The target is a Ycfa family protein: MSNKLLPVPRRELIRRLGKLGFVGPFPGAGHEYMSRGLLEVRIPNPHGSDISTALLQKILKRAGISREEWFDTD

The starting binder is a 116-residue nanobody (VHH): EVKLVESGGGLVQPGGSLRLSCAASGSTLIFDDMGWYRQTPGKQRDLVADISRTGNPKYGDSVKGRFTISRDNTKNTVYLQMNSLKPEDTAVYYCYGMFEDIVQYWGQGTQVTVSS

Predicted complex (target, then binder):
């Protein structure tokens, strides 16, 4: 089965990061963020739009979250 | 998982020098920005210095002319040379690395104490 990344609303990104052990969101300079230990992810604010697959892929790659881990949060 | 490990902190007399190092492990990815913040109890972390992937440094006002930041991308390491240290420089120094202004990692921190 193909594990294709799809755009998600901001609320869904936050919810699924929470399932992966991130806490937040917390206020930060310019944007809110969520943290897991010493790792912080800035949460995009697309003003009603979905977070694009390109941006989502970048977040997951840089935060070390595998596609399998991400899909297990659905 | 990426880890940042600081070294070089310690106790030093006023006017002395220290050199901090921070090495990234767990990835071959090169951070866009690397640098140092410091924190004293009850206060927010303050920027000490950061340096871009291409070597462009930025310094906090209180350390300009006394501290020098550099990085070695082949070792995925950032350095902070701290000269003319003052008691006001006493803090926990945290290394950080950032990707694309969206993901950043922090070190555990290293204590620097400047005291007679």
């Amino acid at each position: 089965m193909s594990n294709k990344l799809l755009p998600v609303p901001r609320r869904e990104l936050i919810r699924r990061l929470g399932k992966l052990g991130f806490v937040g969101p917390f206020p930060g300079a310019g944007h809110e963020y969520m943290s897991r230990g010493l790792l912080e992810v800035r949460i995009p604010n697309p003003h009603g739009s979905d977070i694009s697959t390109a941006l989502l892929q970048k977040i997951l790659k840089r935060a070390g979250i595998s596609r399998e881990e991400w899909f297990d949060t659905d | 998982e990426v880890k940042l490990v600081e070294s070089g902190g310690g106790l030093v007399q006023p006017g002395g020098s220290l050199r901090l190092s921070c090495a990234a492990s767990g990835s071959t990815l090169i951070f866009d920005d690397m640098g140092w913040y410091r924190q004293t109890p009850g206060k927010q972390r303050d920027l000490v210095a950061d340096i871009s992937r291409t070597g462009n440094p930025k310094y906090g006002d209180s350390v300009k002319g006394r501290f020098t930041i550099s990085r070695d991308n082949t070792k995925n390491t950032v350095y902070l040379q701290m000269n003319s240290l003052k008691p006001e420089d006493t803090a926990v120094y945290y290394c950080y690395g950032m990707f694309e202004d969206i993901v950043q990692y922090w070190g555990q921190g290293t204590q620097v104490t400047v005291s007679s």

The target site comprises strand residues Leu39 to Arg42, helical residues Leu55, Lys58, Ile59, Lys61, Arg62 and Ala63, and loop residues Leu38 and Gly64. The binder meets it mainly through CDR3. Numbering is sequential along each chain, not by antibody convention.

Structures and binding effects alike are computed, not measured, with each verdict resting on how a predicted interface is judged. Every trial alters the template, the best design so far, and its replacements carry forward only if they improve on it.

I'm tempted to drop L29F+I102H. Binder Leu29 grazes target Arg62, while binder Ile102 touches target Lys58 and Ile59 and pairs backbones with Arg42. Would I miss a better binder?

No, drop it; predicted binding falls sharply. The variant cannot be placed reliably. Histidine may be too polar beside target Ile59, but the two effects cannot be separated.

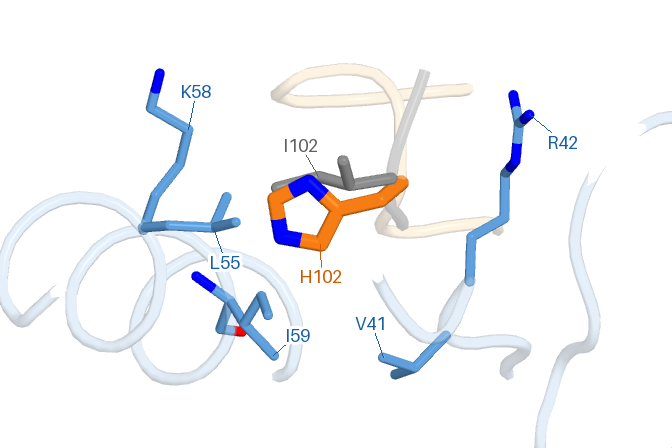
I102H overlaid on the earlier pose near target Arg42, Lys58 and Ile59, with the old side chain gray, the new orange and target residues blue. In every panel, a dashed line is a polar contact in that particular model; the description keeps to bonds found in a majority of the models.

Is I102W, which replaces that same isoleucine against target Lys58 and Ile59, likely to make the binder stickier?

No, it is predicted to be far less sticky. No dependable pose emerges, perhaps because tryptophan's double ring is too large for the space.

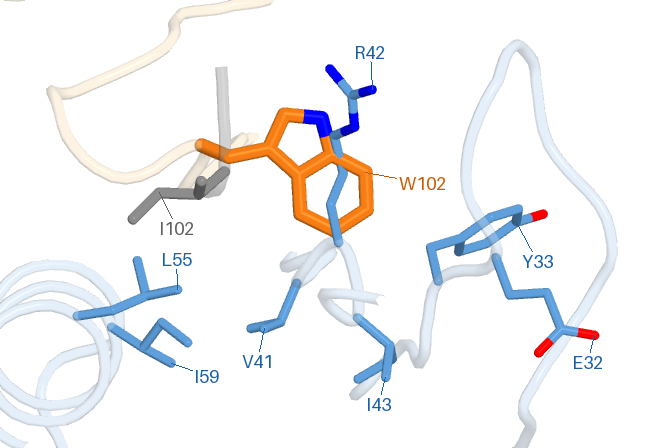
I102W overlaid on the earlier pose near target Arg42, Leu55 and Ile59.

Binder Glu100 rests against target Lys58 and forms salt bridges with it and Arg62. Should I expect E100D to boost binding?

Yes, a boost is predicted, and E100D enters the template. Asp100 still touches target Lys58 but bridges only to Arg62, and binder Ile102 loses its Lys58 contact. The shorter acid may hold its charge with less flexibility, though the contacts alone do not explain the gain.

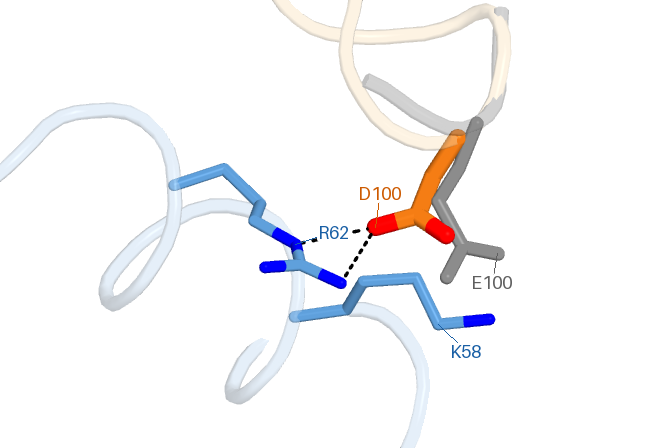
E100D with target Lys58 and Arg62.

Could you tell me whether D100Q, replacing the aspartate beside target Lys58 and Arg62, improves affinity?

No, computed affinity drops steeply, and the binder's placement becomes uncertain. Glutamine resembles the original glutamate but is neutral, suggesting that this basic patch needs a negative partner.

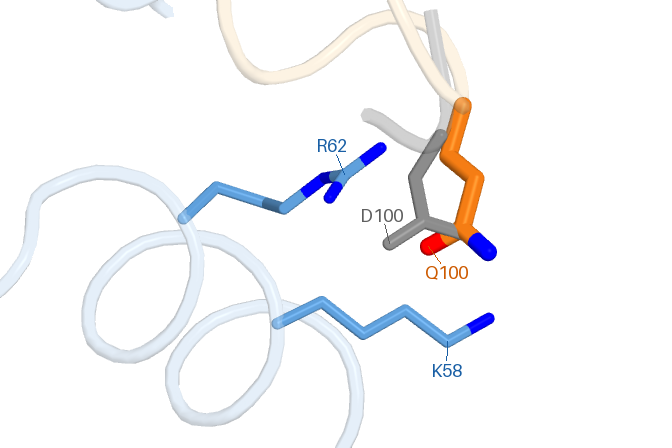
D100Q with target Lys58 and Arg62.

Binder Leu29 only brushes target Arg62, and binder Met98 has no lasting contact. Does L29Y+M98K reduce affinity?

No, it raises predicted affinity, and both replacements join the template. Tyr29 lies against target Lys61, Lys98 finds no consistent partner, and binder Val103 loses touch with target Ala63. A ring along lysine's hydrocarbon stem could explain the gain, but neither replacement is tested alone.

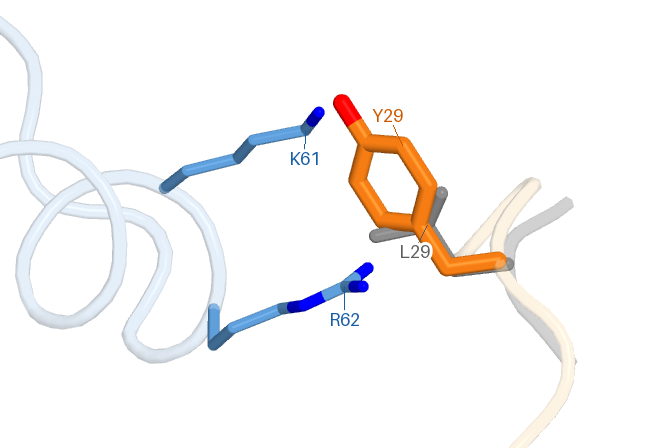
L29Y with target Lys61 and Arg62.

Binder Asp100 touches target Lys58 and bridges to Arg62, which binder Val103 also contacts. Would skipping D100L+V103T mean missing a better binder?

No, modelled binding is much weaker. No convincing complex forms. Losing the acid probably hurts, as with glutamine, and threonine's added polarity may contribute.

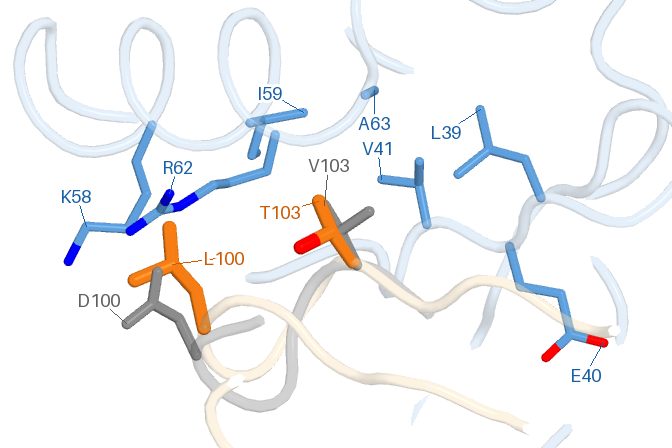
D100L+V103T overlaid on the earlier pose near target Lys58, Arg62 and Ala63.

Binder Tyr105 leans on target Leu39 and hydrogen-bonds to the backbone of Arg62. Is Y105L likely to make the binder stickier?

No, the prediction is a less sticky binder. Leu105 contacts target Leu38 and Leu39, and binder Ile102 regains target Lys58, but the hydrogen bond is gone. Extra nonpolar contact apparently cannot make up for tyrosine's hydroxyl.

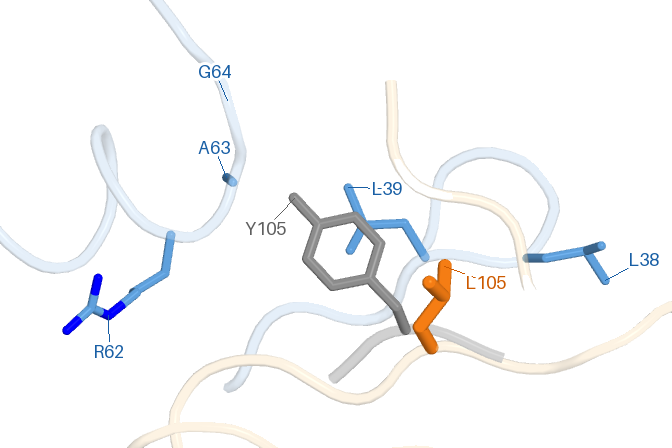
Y105L with target Leu38, Leu39 and Arg62.

Should I expect a boost from Y105V, at the same tyrosine spanning target Leu39 and Arg62?

No, expect a decline. Val105 only skims target Leu38 and Leu39, although binder Ile102 again picks up target Lys58. Valine seems too short to fill the space and cannot supply the hydrogen bond.

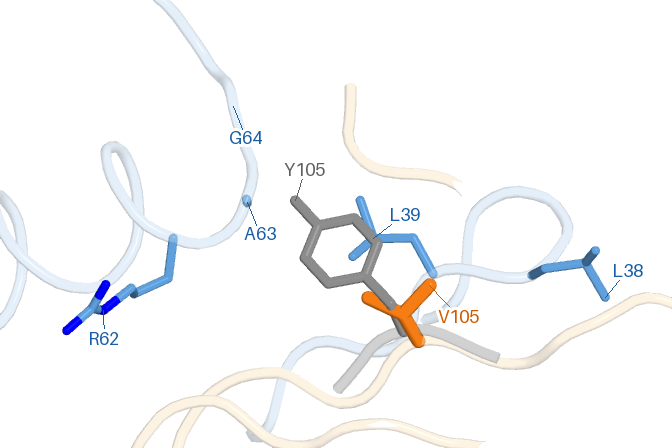
Y105V with target Leu38, Leu39 and Arg62.

Binder Asp100 and Tyr105 both engage target Arg62, and touch target Lys58 and Leu39 respectively. May I ask whether D100R+Y105E improves affinity?

No, predicted affinity drops heavily, and there is no trustworthy pose to inspect. Arginine plausibly repels the basic helix, while glutamate would be a poor neighbor for target Leu39. Either could be responsible.

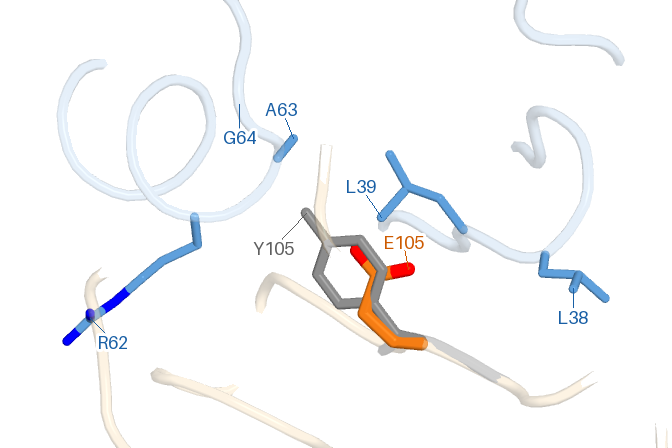
Y105E overlaid on the earlier pose near target Leu38, Leu39 and Arg62.

Binder Asp101 makes a backbone hydrogen bond to target Arg42, and binder Gln104 pairs backbones with target Glu40. Does D101G+Q104K reduce affinity?

Yes, it greatly reduces computed affinity. The binder shifts, neither new residue holds a contact, and binder Ile102 leaves target Ile59. Glycine's flexibility may loosen the strand pairing, though the lysine could also be to blame.

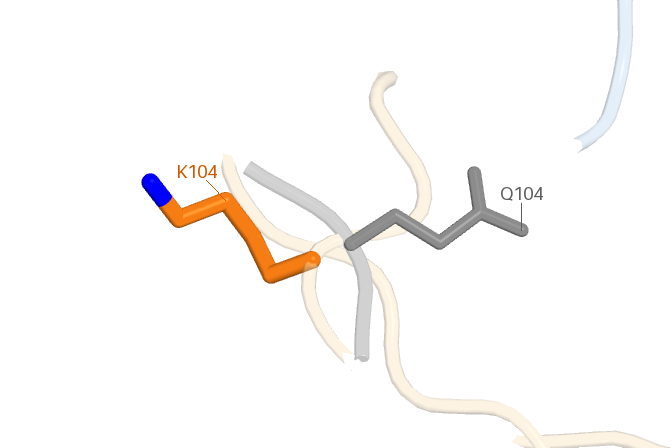
Q104K, with the old binder laid onto the new pose.

Binder Phe99 rests on target Arg62, and binder Ile102 touches target Ile59 and pairs with Arg42. If I drop F99R+I102V, am I missing a better binder?

No, drop it; expected binding declines severely. Val102 keeps those contacts and adds target Lys58, and binder Val103 gains target Leu39, Val41 and Ala63, but binder Tyr29 loses target Lys61. Arg99 sits against target Arg62, so repulsion between like charges is a plausible, unisolated cause.

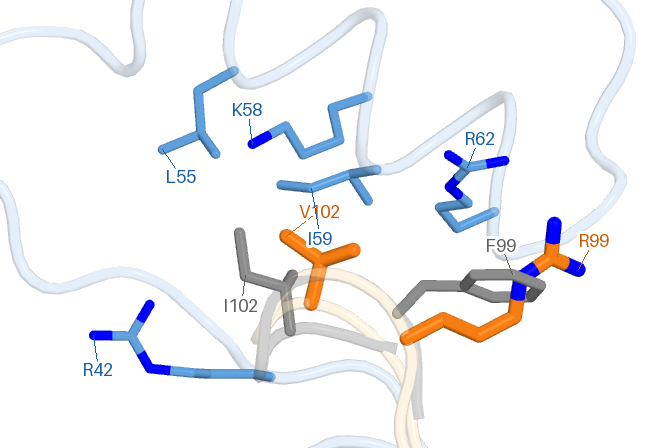
F99R+I102V with target Arg42, Lys58, Ile59 and Arg62.

Binder Ile102 and Gln104 pair backbones with target Arg42 and Glu40, and the isoleucine touches target Ile59. Is I102L+Q104V likely to make the binder stickier?

Yes, it is modelled as stickier and becomes the template. Both backbone bonds persist, and Leu102 reaches target Leu55 and Lys58 as well as Ile59. Leucine may fit the helix better, and valine favors strand geometry, so either could help.

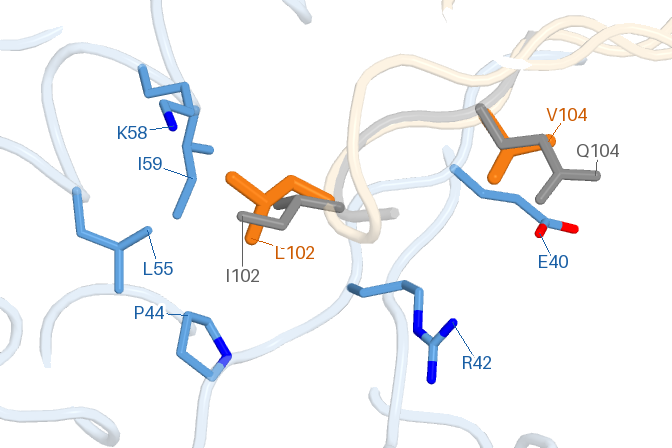
I102L+Q104V with target Glu40, Arg42, Leu55, Lys58 and Ile59.

Binder Leu102 nestles against target Leu55, Lys58 and Ile59 while pairing with Arg42. Should I expect L102R to boost binding?

No, expect a large decline. The binder finds no reliable position, probably because arginine brings positive charge into a greasy patch flanked by basic residues.

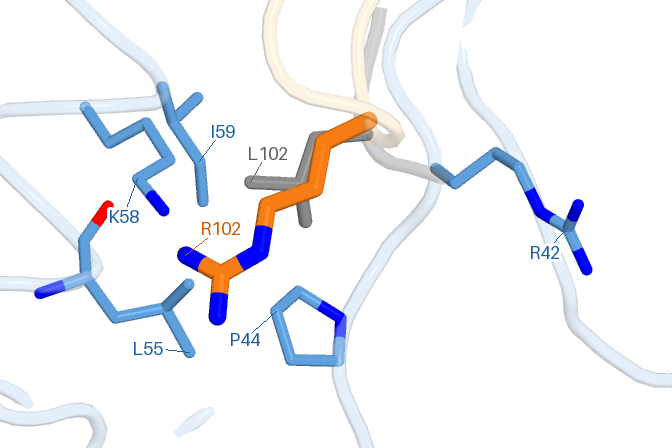
L102R overlaid on the earlier pose near target Arg42, Leu55, Lys58 and Ile59.

Binder Phe99 touches target Arg62, and binder Leu102 touches target Leu55, Lys58 and Ile59. Could you tell me whether F99Y+L102F improves affinity?

No, predicted affinity is about steady, so the template stays. Tyr99 keeps target Arg62. Phe102 retains the backbone bond and contacts target His31, Arg42, Pro44, Leu55 and Ile59, but not Lys58. Binder Tyr29 gains target Arg62, and binder Val103 gains target Ile59. A phenyl ring evidently fits, yet the wider contact brings no clear benefit.

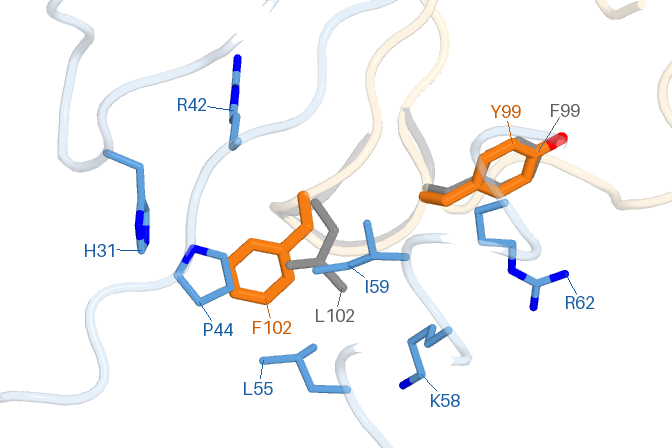
F99Y+L102F with target His31, Arg42, Pro44, Leu55, Ile59 and Arg62.

Does Y105K, replacing the tyrosine that meets target Leu39 and the Arg62 backbone, reduce affinity?

Yes, it reduces modelled affinity. Lys105 still touches target Leu39 but makes no bond to Arg62, which again points to the value of tyrosine's well-placed hydroxyl.

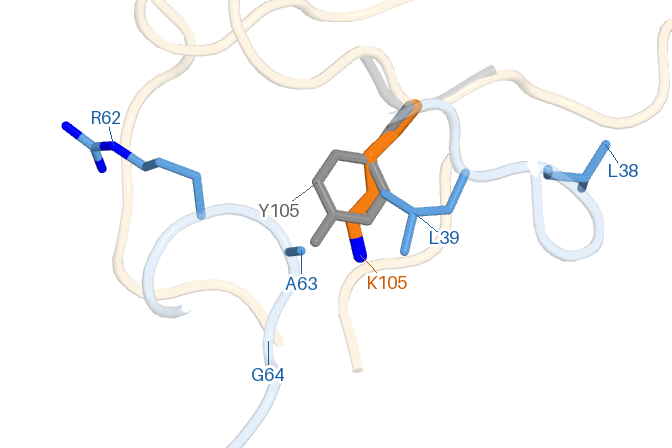
Y105K with target Leu38, Leu39 and Arg62.

Binder Leu102 contacts target Arg42, Leu55, Lys58 and Ile59, and binder Val103 here meets target Arg62 and Ala63. Would leaving out L102D+V103D cost me a better binder?

No, leave it out; predicted binding is far poorer. No credible pose results. Two carboxylates would probably pay heavily to shed water where nonpolar side chains sit in the template.

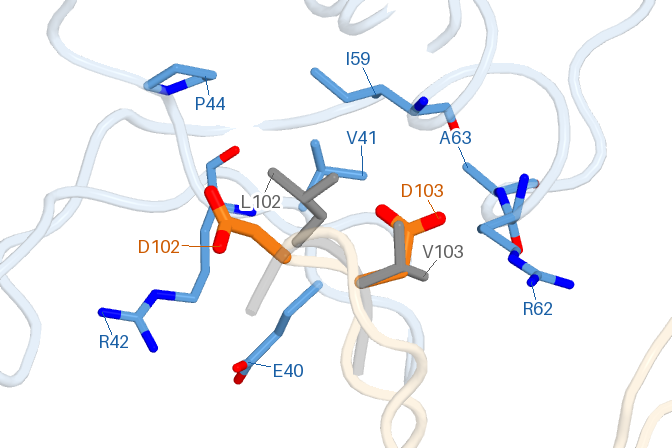
L102D+V103D overlaid on the earlier pose near target Arg42, Ile59, Arg62 and Ala63.

The best design carries L29Y+M98K+E100D+I102L+Q104V, has a confidently modelled interface, and is predicted to bind far better than the start: EVKLVESGGGLVQPGGSLRLSCAASGSTYIFDDMGWYRQTPGKQRDLVADISRTGNPKYGDSVKGRFTISRDNTKNTVYLQMNSLKPEDTAVYYCYGKFDDLVVYWGQGTQVTVSS

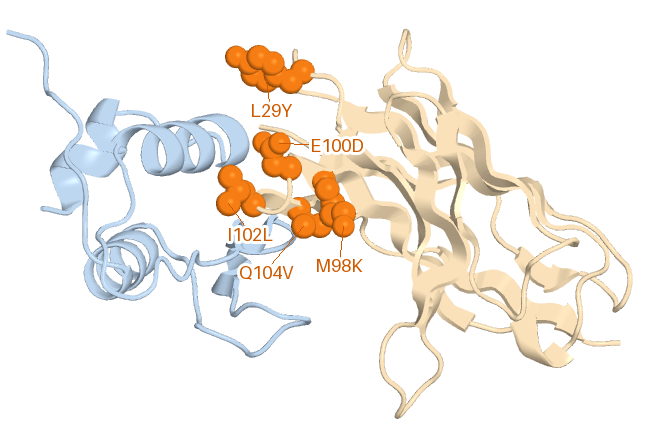
The final complex, with the target pale blue, the binder pale orange and side chains that differ from the start as orange spheres.

What does this target want from a binder?

The predictions favor backbone pairing from binder positions 102, 104 and 106 to target Arg42, Glu40 and Leu38, with framework Trp106, never varied, also lying against the last two. Binder position 100 needs an acid, preferably aspartate, which bridges to target Lys58 in the final model and Arg62 earlier. Position 102 suits a hydrophobic side chain such as leucine or phenylalanine, and 105 does best as tyrosine, bonding to the target's Arg62 backbone. Aromatic rings at binder 29 and 99 and valines at 103 and 104 also fit, though that evidence comes from paired replacements.

The predictions disfavor removing the acid at 100, putting charge or tryptophan at 102, and giving up the Tyr105 hydrogen bond. Less certainly, they warn against positive charge at 99, polar residues at 103, and glycine at 101 combined with lysine at 104.